The target is the toxin CcdB from Enterobacterales.

Target sequence: MNQGTIFRRPDNPDYPYFVIAQSEPLESLNTRVIIPFVRWRPALPGMSKINPIVVIGDEKYILMTHLIQTVYLHELNEEDIHSYRAELRDTLVNAVDFLVTGS

Starting binder sequence: SKIRKAVAKLLGEVADILYPIVDKYVPSEEKQQEFKDQVEEQISMFFDIFKKGITPQQVIFFILFLIQLAKEYINS

A model of the two together, with the target as the first chain:
């Protein structure tokens, strides 16, 4: 369950995906840092750095970085994995960095 | 719950601080209302995502976000 692994939330249609934001050197921890997505719409925040747009399954979603949370590894089911998006690393790091630093 | 009610009150107080600041520096009444609508929606999403419990870290990050959102409207 590496950084950029996108999970489905089958019991949450309003927030259908989330991504592992935690880096691989922390794999031994029993926790994972996750960030939820919401479906894109024009009225959502225009803060492209904190809330970047990510395409999942040919649809646009917004990464809600300010709703970052930590979950236990046992709460994550491999059967819920949608995709592995290693190329999102810089997007995730920059979003978290901007949330924390404001720059 | 008692924690959720306290957090809702705190976030409402943060919004009450931010609304007059945005009203003062954002000349468009439409943009002023957009900010208020956005804040209400974001608070709703916060409680929807954190159904099982709320940590101080989650509240701090969310308040920082609200402040940044206000700054984006002021600087737009």
């Amino acid at each position: 369950m590496n950084q950029g692994t996108i999970f489905r939330r089958p019991d949450n249609p309003d927030y259908p995906y989330f991504v592992i934001a935690q880096s691989e050197p922390l794999e031994s921890l029993n926790t994972r840092v996750i960030i939820p997505f919401v479906r894109w719409r024009p009225a959502l925040p225009g803060m492209s750095k904190i809330n970047p747009i990510v395409v999942i399954g040919d649809e646009k979603y917004i990464l809600m970085t300010h709703l970052i949370q930590t979950v236990y590894l046992h709460e994550l089911n491999e059967e819920d994995i949608h995709s592995y998006r290693a190329e999102l690393r810089d997007t995730l790091v920059n979003a978290v960095d901007f949330l924390v630093t404001g720059s | 719950s008692k924690i959720r009610k306290a957090v809702a009150k705190l976030l409402g107080e943060v919004a009450d601080i931010l609304y007059p600041i945005v009203d003062k520096y954002v000349p468009s009444e439409e943009k002023q209302q957009e900010f208020k609508d956005q804040v209400e929606e974001q608070i709703s999403m916060f409680f929807d995502i954190f159904k099982k419990g709320i940590t101080p870290q989650q509240v701090i990050f969310f308040i920082l976000f609200l402040i940044q959102l206000a700054k984006e409207y002021i600087n737009s």

All structures and binding effects described here come from computation, not from measurement.

## Step 1: Position 41

What does E41L, in the binder's second helix, do?

Result: The mutant is predicted to bind better. Glu41 gives up a salt bridge with the target's Arg41, and the leucine rests against the target's Leu44 instead. The binder's Met45 also gains a contact with target Val38 and a backbone hydrogen bond to target Tyr15, although binder Asp48 comes near the like-charged target Asp14. The added nonpolar contact may be worth more than the salt bridge. E41L enters the parent sequence, the best design so far.

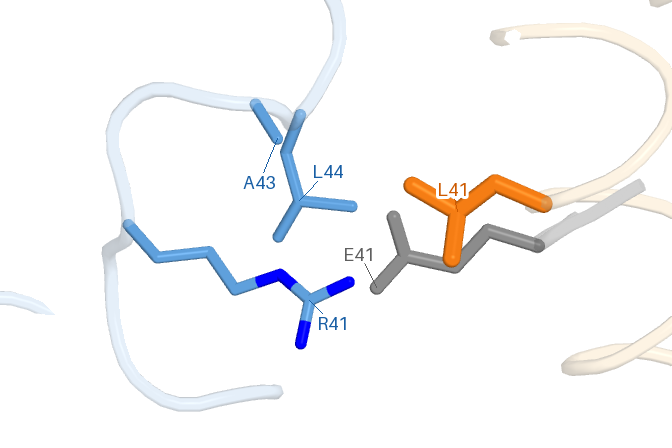
E41L beside target Arg41, Ala43 and Leu44, with the old side chain gray, the new one orange and target residues blue. Each close-up shows one of several predicted models, with close polar atoms joined by dashes; only those that persist from model to model count as bonds in the text.

## Step 2: Positions 65 and 69

How do F65L and L69V, both in the third helix, fare together?

Result: Predicted binding is much weaker. In the parent sequence, Phe65 lies against the target's Met47, Ile50 and His66, and Leu69 also touches Met47. With both side chains shortened, the binder cannot be placed reliably on the target. Lost packing is a plausible cause, but the two effects cannot be separated. Neither mutation is kept.

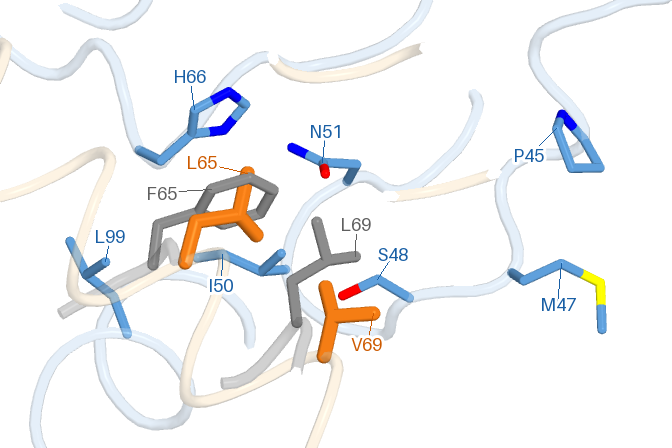
F65L and L69V near target Met47, Ile50 and His66.

## Step 3: Positions 13 and 68

What happens with E13K in the first helix and Q68L in the third?

Result: The pair comes out ahead in the prediction. Binder residue 13 makes no lasting target contact in either form. Gln68 touches the target's Ile50 and hydrogen bonds to the backbone of Leu99, whereas Leu68 makes nonpolar contact with both. Elsewhere, binder Leu41 loses touch with target Leu44. Leucine plausibly suits the greasy patch around position 68, though neither mutation is tested alone. Both join the parent sequence.

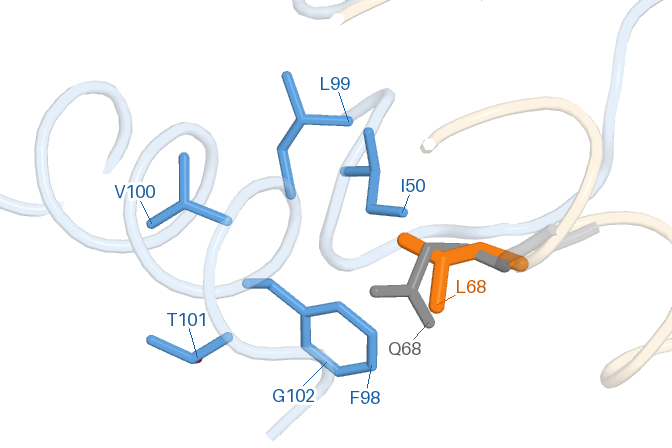
Q68L with target Ile50, Phe98 and Leu99.

## Step 4: Positions 41 and 64

What is the effect of L41F together with L64K, a third-helix mutation?

Result: Predicted binding is about the same. Leu41, which now rests on the target's Ala43, gives way to a ring lying against target Arg41. Lys64 trades leucine's nonpolar contact with target Leu99 for a hydrogen bond to that residue's backbone. Binder Lys52 gains a salt bridge with target Glu75, while binder Met45 and Phe65 lose contact with target Leu44 and Pro45, respectively. Gains and losses may cancel, and the parent sequence stays.

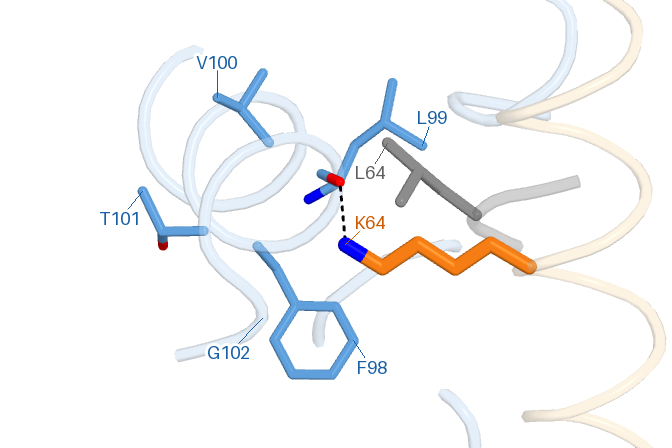
L64K beside target Phe98, Leu99 and Val100.

## Step 5: Position 41

How does L41Q, which puts a neutral polar side chain here, compare?

Result: This variant is predicted to bind worse. The glutamine hydrogen bonds to the target's Arg41 in place of leucine's contact with Ala43. The binder's Gln38 shifts its hydrogen bond from the backbone of target Ala43 to that of Gly46, and binder Phe65 loses target Pro45. Both glutamate and glutamine trail leucine, suggesting that nonpolar contact with this loop matters more than polar pairing with Arg41. Leu41 stays.

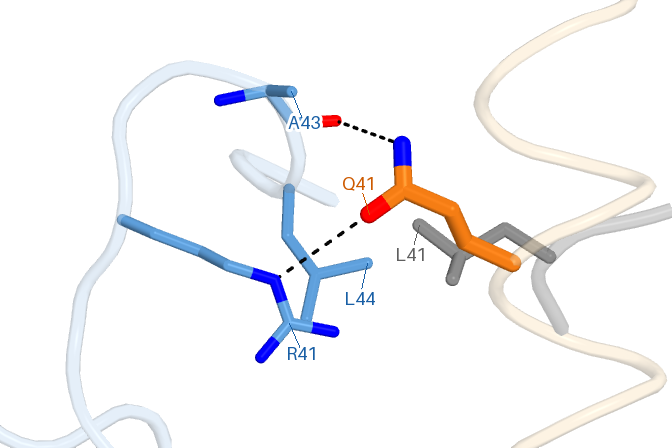
L41Q near target Arg41, Ala43 and Leu44.

## Step 6: Position 48

What follows from D48W, in the second helix?

Result: It comes out far behind in the prediction. Asp48 touches the target's Tyr15 and sits close to the like-charged Asp14. Tryptophan removes that repulsion and spreads over target Arg9, Asn12 and Tyr15. However, binder Met45 loses target Val38, and binder Phe65 loses target Pro45 and Ile50. The bulky ring may nudge the binder out of its fit elsewhere. The mutation is dropped.

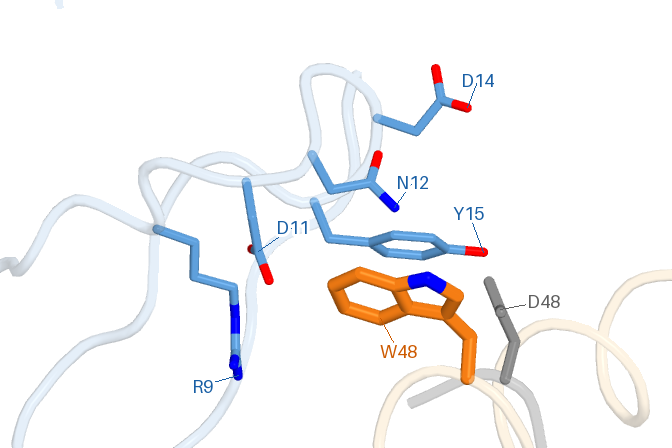
D48W among target Arg9, Asn12, Asp14 and Tyr15.

## Step 7: Position 65

What does adding a hydroxyl through F65Y do?

Result: Predicted binding is essentially unchanged. Phe65 nestles among the target's Pro45, Met47, Ile50 and His66. Tyrosine loses Pro45 but keeps the others, reaches Leu99 and hydrogen bonds to Asn51. The site appears to accept either ring, with no net reward for the hydrogen bond. The parent sequence keeps Phe65.

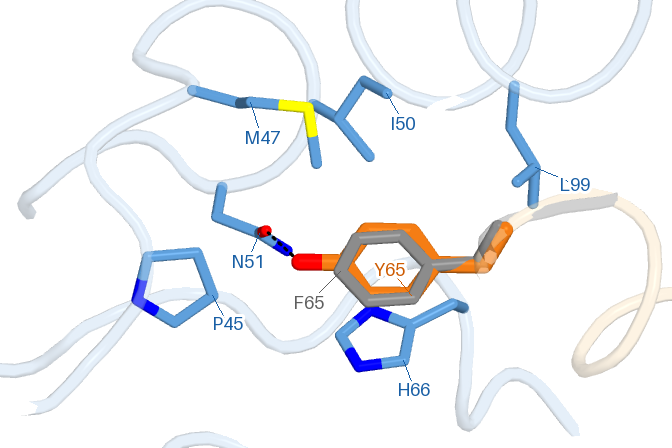
F65Y with target Pro45, Met47, Ile50, Asn51, His66 and Leu99.

## Step 8: Position 49

How does I49Y, near the end of the second helix, fare?

Result: Predicted binding is much stronger. Ile49 contacts the target's Tyr15, Pro36 and Leu67. Tyrosine keeps these and extends to Arg9 and Gln69, touching and hydrogen bonding to both. Binder Asp48 and Phe62 lose contact with target Tyr15 and Leu67, respectively. Tyrosine seems to suit a site that is partly nonpolar and partly polar, offering a ring to one part and a hydroxyl to the other. I49Y is carried forward.

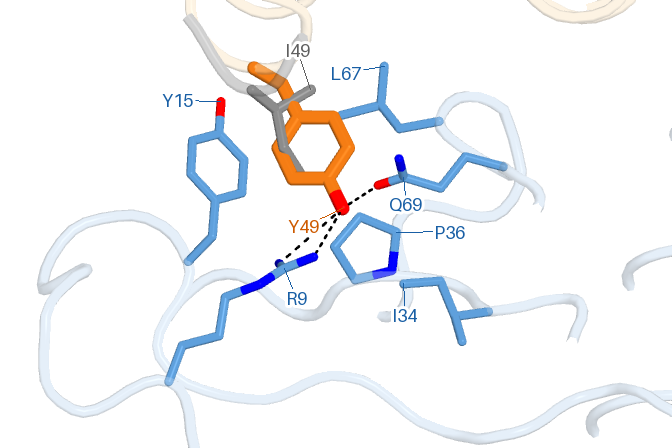
I49Y among target Arg9, Tyr15, Pro36, Leu67 and Gln69.

## Step 9: Position 46

What comes of F46L, also in the second helix?

Result: The prediction shows no real change in binding. Phenylalanine and leucine both lean on the target's Leu67, so this contact apparently does not require a ring. The parent sequence retains Phe46.

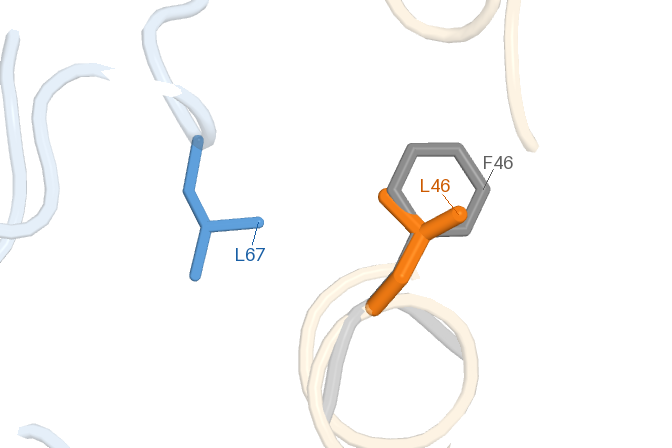
F46L next to target Leu67.

## Step 10: Positions 21 and 49

What happens when I21L, in the first helix, accompanies Y49K?

Result: The double mutant is predicted to bind worse. Binder residue 21 has no consistent target contact before or after. Lys49 still touches the target's Tyr15, Pro36 and Leu67, but loses tyrosine's hydrogen bonds to Arg9 and Gln69 and brings a positive charge near Arg9. That is the likelier cause, although an effect of I21L cannot be excluded. Neither is kept.

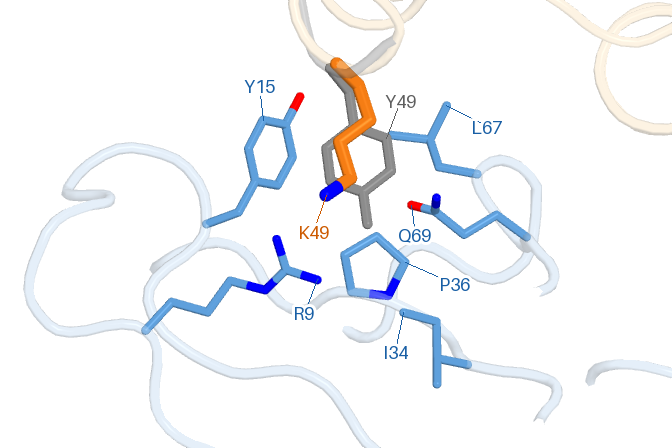
Y49K near target Arg9, Tyr15, Pro36, Leu67 and Gln69.

## Step 11: Position 49

What does the binder make of Y49P?

Result: It is predicted to bind far worse. Proline keeps contact with the target's Tyr15, Pro36 and Leu67 and forms a backbone hydrogen bond to Arg9, but does not reach Gln69. Binder Phe50 moves from target Leu67 to Phe18 and Ile34, and binder Gln38 and Gln42 lose target Pro45. Proline lacks the amide hydrogen that helices rely on, so distortion may compound the loss of tyrosine's ring and hydroxyl. Tyr49 remains.

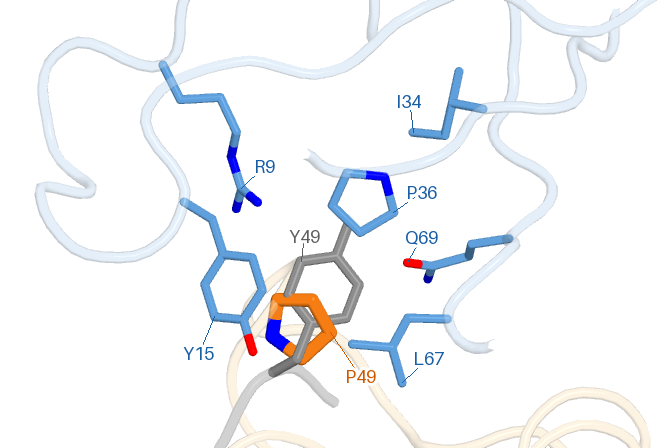
Y49P with target Arg9, Tyr15, Ile34, Pro36 and Leu67.

## Step 12: Positions 48 and 65

How do D48E and F65V perform as a pair?

Result: They fall far behind in the prediction. No dependable bound arrangement emerges, so new contacts cannot be read. Glutamate retains the negative charge that sits near the target's Asp14 in the parent sequence, and valine is probably too small to span target Pro45, Met47, Ile50 and His66. This step cannot divide the effect between them, and both are discarded.

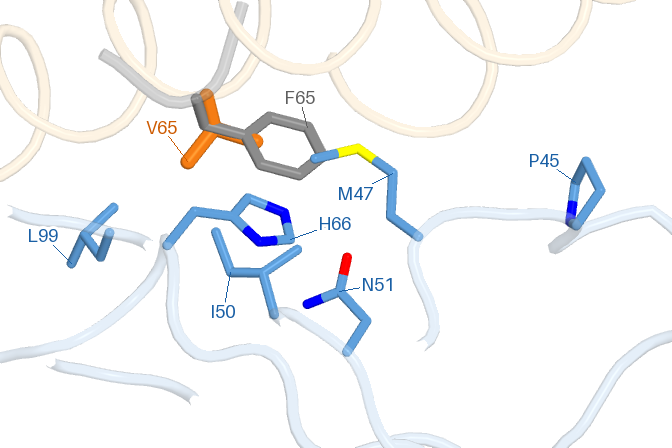
F65V near target Pro45, Met47, Ile50 and His66.

## Step 13: Position 48

What is the outcome of D48Y?

Result: Predicted binding is weaker. Tyrosine replaces the repulsion from the target's Asp14 with a hydrogen bond and lies against Asp14 and Tyr15, while binder Gln42 loses target Pro45. The local contacts look favorable and do not readily explain the result. As with tryptophan, a large ring here may disturb the fit elsewhere. Asp48 stays.

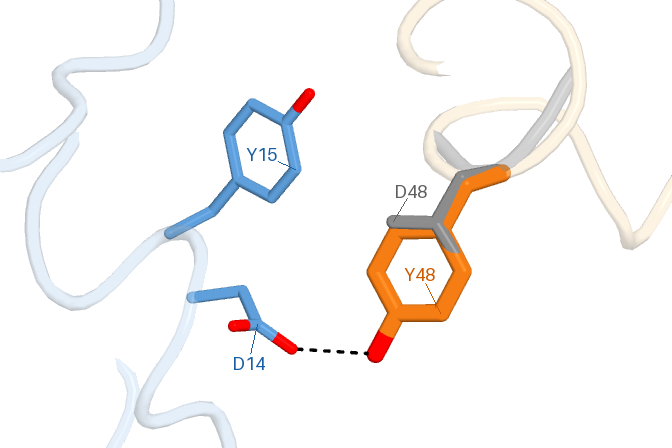
D48Y beside target Asp14 and Tyr15.

## Step 14: Positions 41 and 49

What do L41I and Y49R do in combination?

Result: This design is predicted to bind much worse. Where Leu41 rests on the target's Ala43, isoleucine only grazes Arg41, Ala43 and Leu44. Arg49 keeps contact with target Tyr15, Pro36 and Leu67 and a hydrogen bond to Gln69, but faces Arg9 with a like charge instead of a hydrogen bond. Looser packing and repulsion may both contribute. The parent sequence is unchanged.

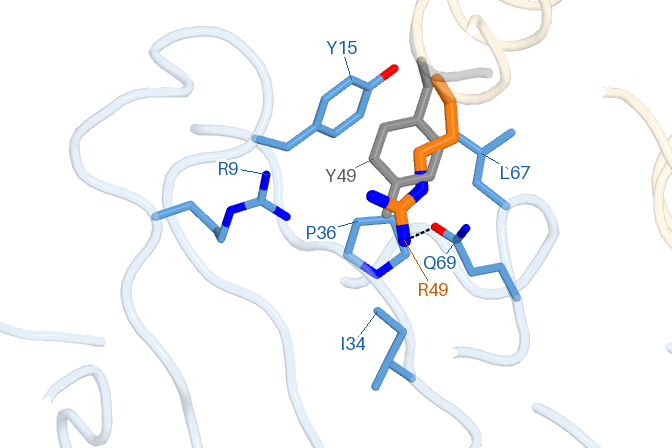
Y49R among target Arg9, Tyr15, Pro36, Leu67 and Gln69.

## Step 15: Position 65

How does F65I fare on its own?

Result: Predicted binding is far weaker. Without the ring that bridges the target's Pro45, Met47, Ile50 and His66, the binder finds no convincing position on the target. This single mutation suggests that being hydrophobic is not enough here, and that the reach and flat shape of an aromatic ring matter. Phe65 is retained.

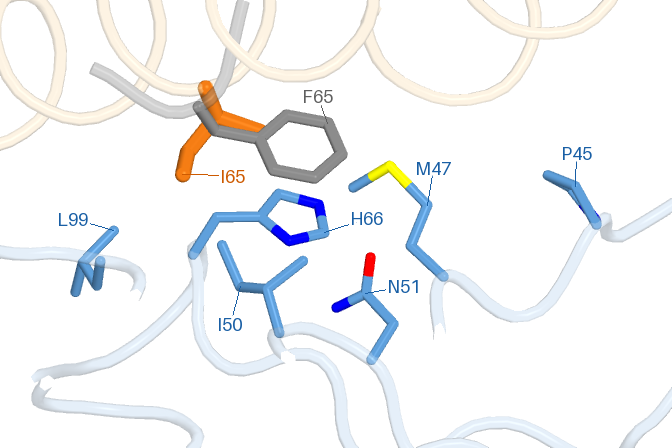
F65I with target Pro45, Met47, Ile50 and His66.

## Step 16: Positions 65 and 72

What happens when F65L is paired with E72K, further along the third helix?

Result: The pair ends up far behind in the prediction. Phe65 and Glu72 both touch the target's Met47 in the parent sequence, and with both replaced the modelled complex is too uncertain to interpret. The share due to E72K is unknown, but the outcome matches every other variant lacking a ring at position 65. Neither mutation is adopted.

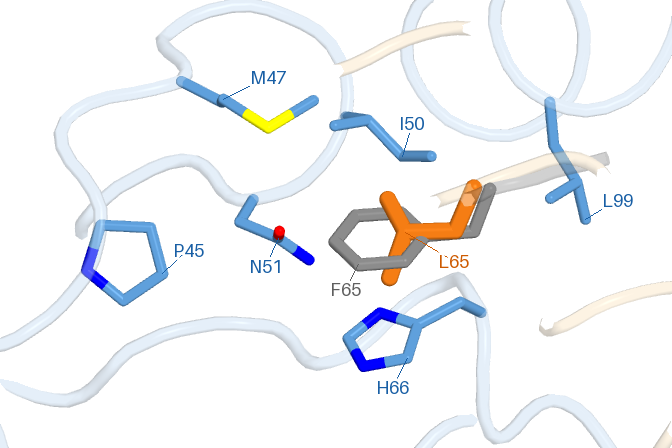
F65L near target Pro45, Met47, Ile50 and His66.

## The resulting design

The best design is the parent sequence from step 8, carrying E13K, E41L, I49Y and Q68L. It is predicted to bind far better than the starting binder, and its interface is modelled with confidence.

Final binder sequence: SKIRKAVAKLLGKVADILYPIVDKYVPSEEKQQEFKDQVELQISMFFDYFKKGITPQQVIFFILFLILLAKEYINS

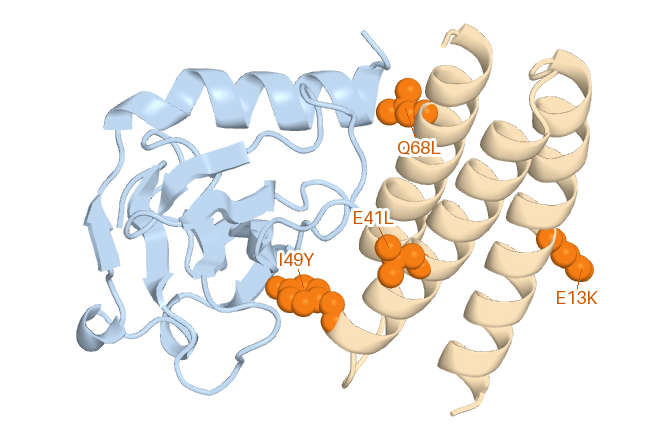
The whole final complex, with the target pale blue, the binder pale orange and side chains that differ from the start as orange spheres.

## What CcdB wants from a binder

The predictions favor an interface built on the binder's second and third helices, with aromatic residues at positions 49 and 65. Position 49 does best with tyrosine, which covers the target's Tyr15, Pro36 and Leu67 and hydrogen bonds to Arg9 and Gln69. Position 65 accepts phenylalanine or tyrosine against target Met47, Ile50 and His66.

Around these, the predictions favor leucine at binder position 41, beside target Ala43, and probably at position 68, against target Ile50, Phe98 and Leu99. Position 46 takes phenylalanine or leucine. The binder's Gln38 and Gln42 supply hydrogen bonds, and Met45, Phe50, Phe61 and Phe62 add nonpolar contact, though none of these is varied.

The predictions argue against smaller aliphatic side chains at 65, proline and probably positive charge at 49, glutamate or glutamine at 41, and large rings at 48, even though those rings relieve the repulsion from the target's Asp14.